Shaping a minibinder against a bacterial HU protein

The binder covers a patch of a bacterial HU family DNA-binding protein where helices, partly hydrophobic, lie beside exposed strands. It is a 91-residue minibinder that meets this surface with a short strand and two helices. All structures and binding effects here are computed, not measured.

Target sequence: MNKSDLVREIANRTGLSQIETRSAIDNLVTIITEQVRGGRSVNLRGFGTFKAVSRQARKAQHPRTRSAIDVPSKEVPIFRASPEWKMELLKKK

Starting binder: HNLPPGNPSITDVLVERVQGADAKQAPETFRAARGILKILLPSDSEAHREVLNAMEEKIKKLKAAGEDVKEAKAVAAMLRKDLEAVEAAQQ

Predicted complex (target, then binder):
Amino acid sequence: MNKSDLVREIANRTGLSQIETRSAIDNLVTIITEQVRGGRSVNLRGFGTFKAVSRQARKAQHPRTRSAIDVPSKEVPIFRASPEWKMELLKKK
Amino acid sequence: HNLPPGNPSITDVLVERVQGADAKQAPETFRAARGILKILLPSDSEAHREVLNAMEEKIKKLKAAGEDVKEAKAVAAMLRKDLEAVEAAQQ
């Protein structure tokens, strides 16, 4: 399923036009990106949370000198599925 | 700093975007916010009302600044109808 298929399906379910639906989806993606870049999260109930997390600072060895160096933390964007959704996928029969 | 104790909801973010729109962007910003509500929160009358209130406040500010608010008002009216339908379905 690509974006156009998704837009068509959502438009059918909501009664919005495909143009309105595409605009809403594009703006939602933009909103999520901006919030995460700004250090905030976006939670979609029953689905999950888009957020930034810190990659932990760590010690590493300098490849030339073999001395210890500190590697600073970094912010990375992630999606964390809701507990409900994780439990549904873990139900394997 | 007076930050909320948790992360803002999608509703809070939509309100913030509506409040921050300039006159040129307001109609499209309002339409996008309405579309997102219909997709993600179709039965949440409280979210619809919060966003509608933000739209009406923004329209007042734009009108006081001498801006054309015709399209923005039309979108707010559409959201008001959406809210009324959601509330009626919950009776």

Each design makes replacements in the parent, the best binder so far, and is compared with it.

1. In the binder's second helix, E28 hydrogen-bonds to target S23, and I36 rests against target A24, N27 and L28. In the model, does E28T/I36L tighten or loosen the complex? It loosens it. T28 has no lasting contact, probably being too short, and L36 loses N27. Either replacement could be responsible.

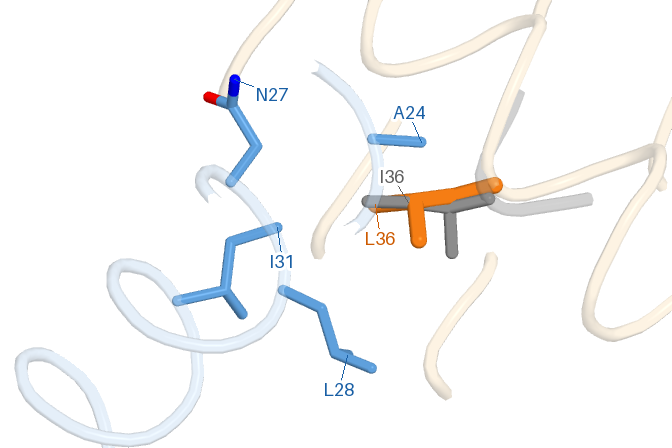
I36L beside target A24, N27, L28 and I31, with the old side chain gray, the new one orange and target residues blue. These views use one predicted model apiece and draw its polar contacts as dashes; the description keeps to bonds found in a majority of the models.

2. R17, in the binder's first helix, lies against target I31 and forms a salt bridge with target E34. Is predicted binding diminished in the R17Y variant? Yes. Tyrosine keeps I31 and hydrogen-bonds to target N27, but this apparently cannot repay the lost charge pair. Binder E28 also releases target S23.

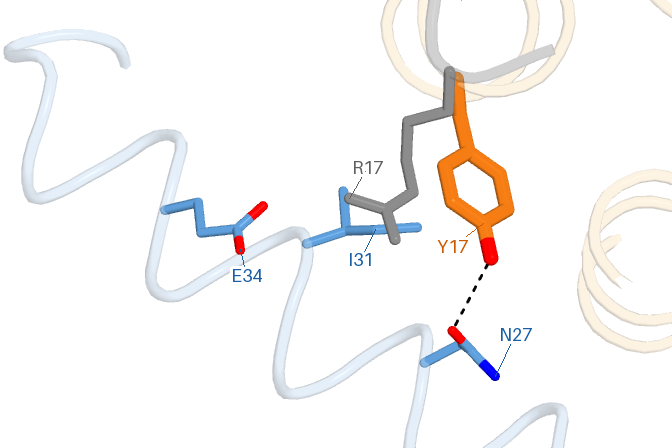
R17Y with target N27, I31 and E34.

3. S9, in the binder's strand, has no lasting target contact. True or false: S9D would boost predicted affinity. True, and this design becomes the parent. D9 hydrogen-bonds to target N43, while binder G6 and P8 gain backbone hydrogen bonds to target S41 and N43, respectively. Aspartate seems to help seat the strand along the target's.

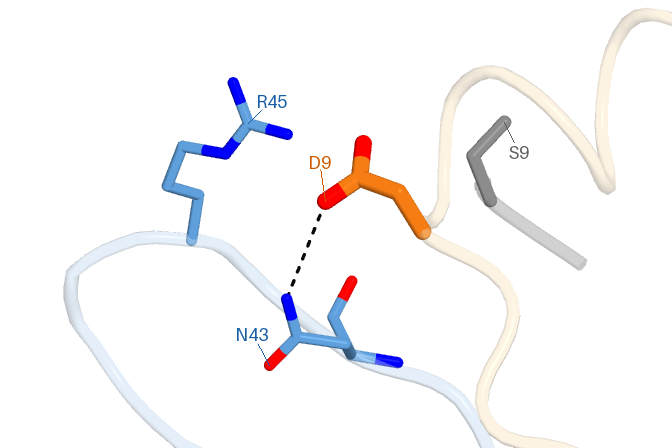
S9D with target N43 and R45.

4. Binder I10, in the first helix, touches target L28 and L44 and bonds backbone to backbone with N43. Binder I39, in the second, touches target I10 and L16. Is I10L/I39V predicted to bind more strongly, more weakly or the same? More weakly. L10 keeps its partners and adds target V42, while V39 trades L16 for A24. These contacts do not explain the decline.

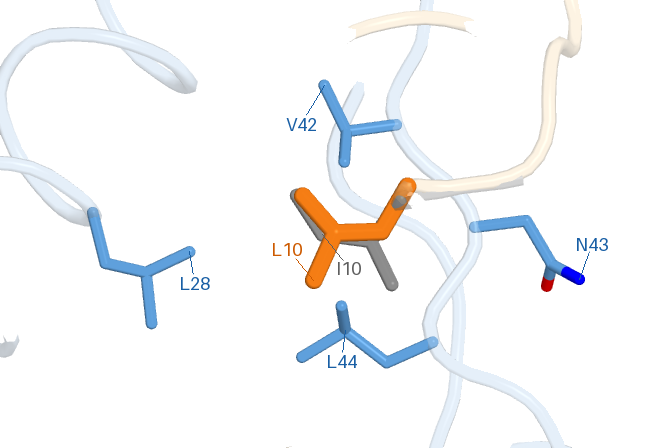
Binder I10L with target L28, V42, N43 and L44.

5. L40, in the binder's second helix, nestles against target L28. Does L40Q tighten or loosen the modelled complex? It loosens it greatly, and the binder can no longer be placed reliably. A polar amide is probably costly to bury against this hydrophobic surface.

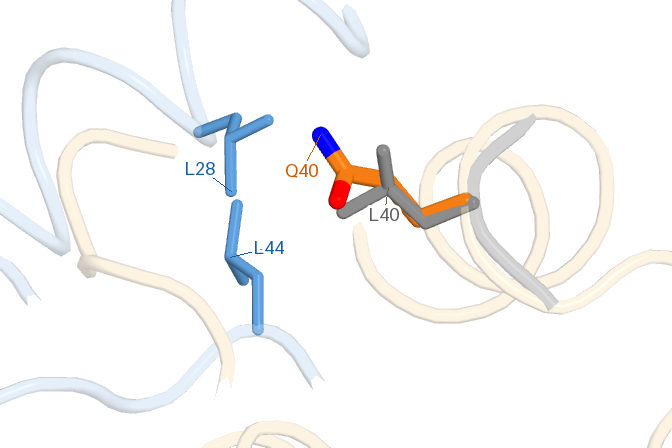
L40Q, laid onto the parent's pose, with target L28 and L44.

6. In the parent carrying D9, binder R17 still meets target I31 and E34. Does R17Y diminish predicted binding here? Yes. Tyrosine retains only I31, and binder I10 slips off target L28. The missing salt bridge is again the likely cause.

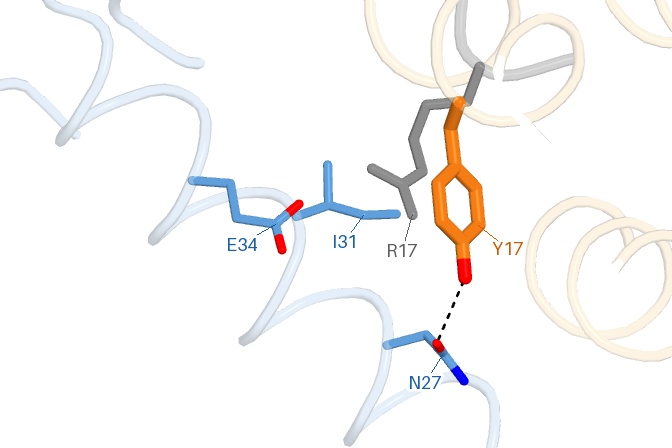
R17Y with target N27, I31 and E34.

7. E16, in the binder's first helix, forms a salt bridge with target R40. True or false: E16S would raise computed affinity. False; it goes down. Short, uncharged serine finds no steady partner, and binder G6 and P8 lose target S41. The bridge may help hold the neighbouring strand in place.

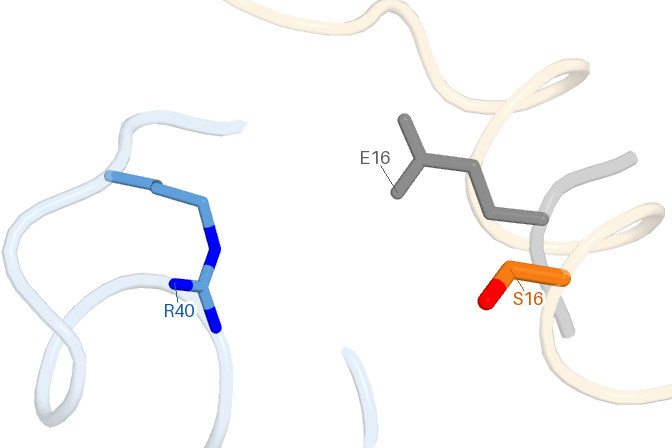
E16S with target R40.

8. Binder D9 hydrogen-bonds to target N43, while binder I10 meets that residue's backbone and target L28 and L44. Sort D9P/I10L by prediction: stronger binder, weaker binder or no change. Weaker binder. P9 holds nothing steadily, L10 only grazes L44, and the backbone bonds to N43 disappear. Proline may distort the strand, but the replacements cannot be judged separately.

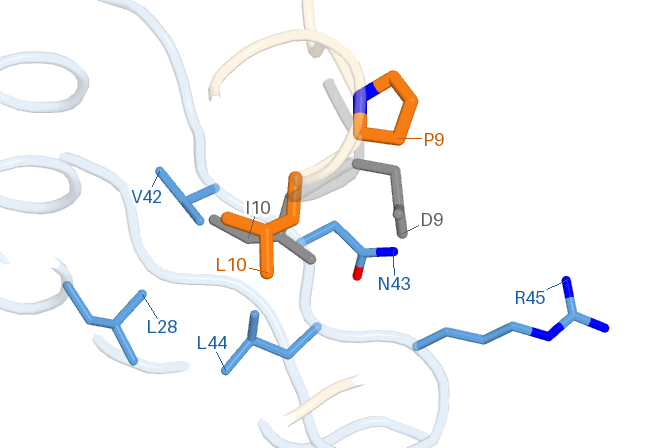
Binder D9P/I10L with target L28, V42, N43, L44 and R45.

9. R17L alters the binder residue spanning target I31 and E34. Does the modelled complex tighten or loosen? It loosens. Leucine preserves the I31 contact but cannot pair with E34. As with tyrosine, hydrophobic contact alone appears insufficient.

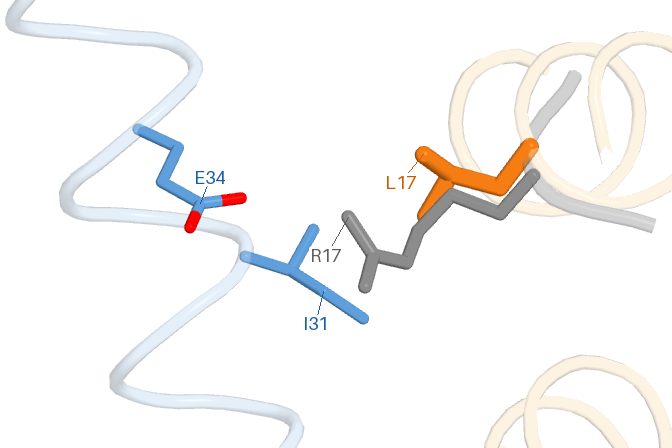
R17L with target I31 and E34.

10. N7, in the binder's strand, hydrogen-bonds to target S41, and binder R17 contacts target I31 and E34. Is predicted binding diminished in N7H/R17Y? Yes. H7 keeps the S41 bond, while Y17 touches I31 and bonds to target N27 but gives up E34. R17Y alone already hurts, so histidine's own effect is unknown.

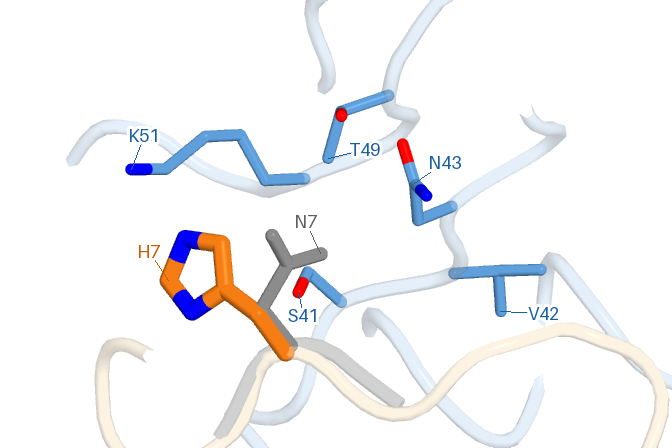
N7H with target S41, V42, N43, T49 and K51.

11. Binder I39 sits against target I10 and L16. True or false: I39V alone would boost predicted affinity. False; it stays about level, and the parent is kept. The smaller valine holds target I10 and exchanges L16 for A24, apparently an even trade. This points to I10L as the liability in design 4, at least alongside V39.

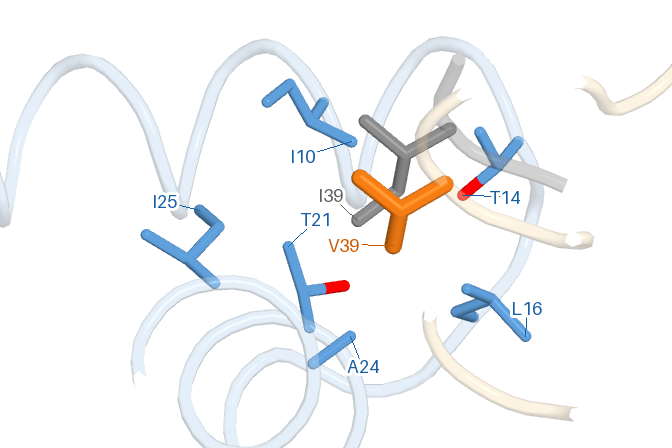
I39V with target I10, T14, L16, T21, A24 and I25.

12. P8, in the binder's strand, touches target S41 and shares a backbone hydrogen bond with target N43. Does the model sort P8V as stronger, weaker or unchanged? Stronger, making it the new parent. V8 lies against target R40 and V42 and bonds to the backbones of both S41 and N43, though binder G6 loses its S41 bond. Valine favors strands and has the backbone NH that proline lacks, which probably improves the pairing.

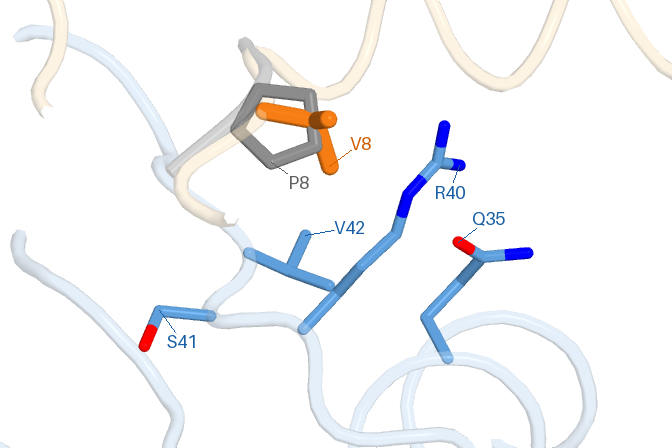
P8V with target Q35, R40, S41 and V42.

13. G35, in the binder's second helix, just brushes target L16 and A24. In the model, does G35I tighten or loosen the complex? It loosens it sharply. I35 presses on A24, and binder I36 loses target N27. The helices probably approach too closely here to admit a bulky side chain.

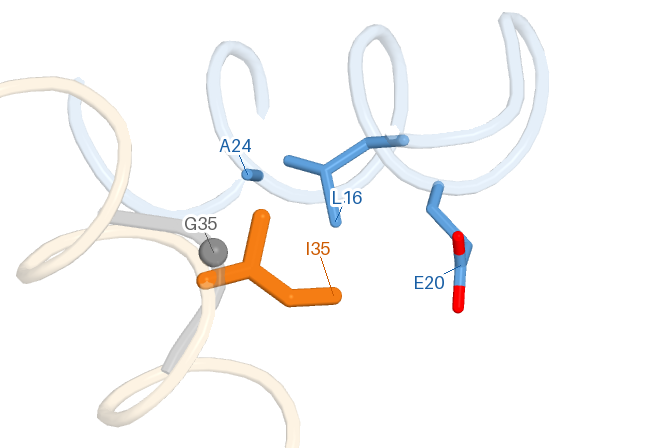
G35I with target L16, E20 and A24.

14. Binder V8 touches target R40 and V42 and pairs with the backbones of S41 and N43. Is predicted binding diminished in V8Y? Yes. Tyrosine keeps the backbone bonds and R40 but loses V42, even as binder L3 gains R40. The ring seems to fit this spot less well than compact valine.

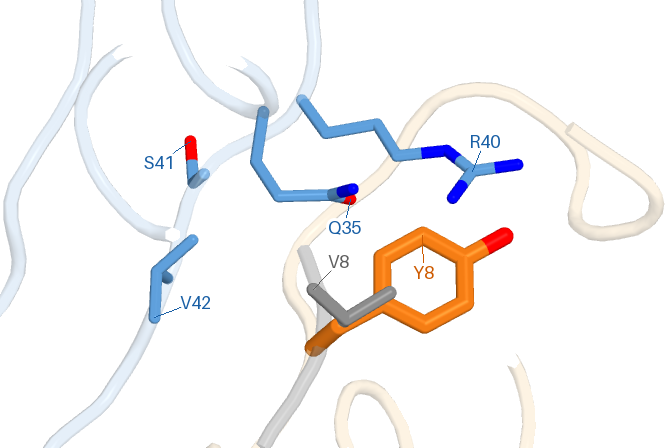
V8Y with target Q35, R40, S41 and V42.

15. Binder N7 now leans on target S41, and A32, in the second helix, touches target N27. True or false: N7E/A32I would boost modelled affinity. True, and both replacements enter the parent. The longer E7 reaches target S41, N43 and T49, hydrogen-bonding to T49, while I32 stays on N27. Either could supply the gain, since neither is tested alone.

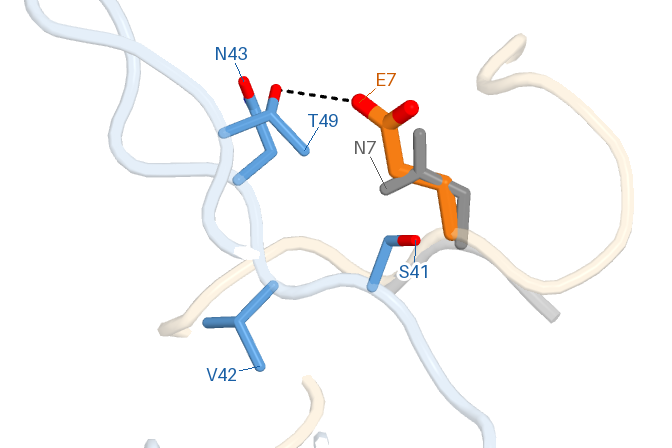
N7E with target S41, V42, N43 and T49.

16. Binder E7 contacts target S41, N43 and T49, and binder V8 meets target R40 through N43. Where does prediction put E7N/V8P: stronger, weaker or unchanged? Weaker. N7 hydrogen-bonds to S41 but misses T49, and P8 keeps only the N43 backbone bond. This fits the earlier preference for valine, without isolating position 7.

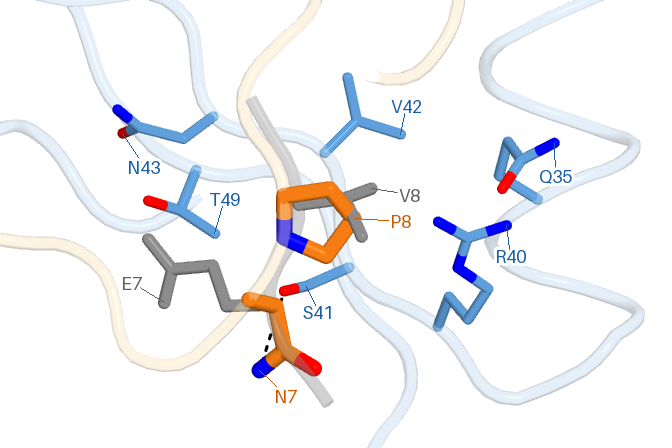
E7N/V8P with target Q35, R40, S41, V42, N43 and T49.

The best binder overall is design 15, which carries N7E/P8V/S9D/A32I. It is predicted to bind far better than the start, with a confidently modelled interface.

Final binder: HNLPPGEVDITDVLVERVQGADAKQAPETFRIARGILKILLPSDSEAHREVLNAMEEKIKKLKAAGEDVKEAKAVAAMLRKDLEAVEAAQQ

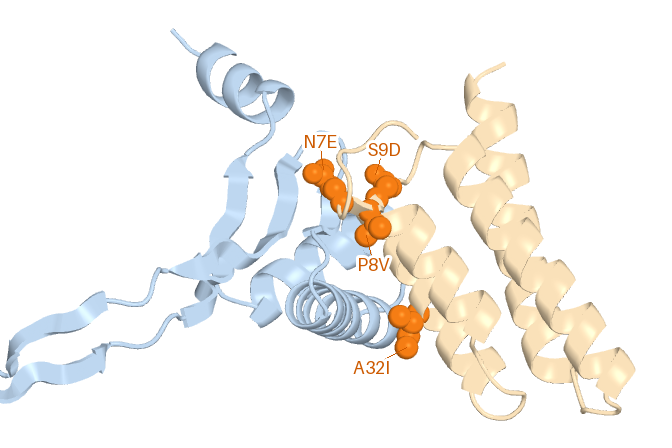
The final complex, with the target pale blue, the binder pale orange and side chains that differ from the start as orange spheres.

The predictions favor a binder that pairs its backbone with target S41 and N43, using compact valine at position 8 against V42 and aspartate at 9 to bond with N43. Glutamate at 7 and isoleucine at 32 are favored as a pair. The first helix should offer complementary charges: E16 for target R40 and R17 for target E34.

Hydrophobic binder residues 10, 36, 39 and 40 cover target I10, L16, A24, L28 and L44. Isoleucine is the safer choice at 10 and 36, while 39 also accepts valine. The predictions argue against proline or tyrosine at 8, against removing either charge pair, and most strongly against bulk at G35 or a polar replacement for L40.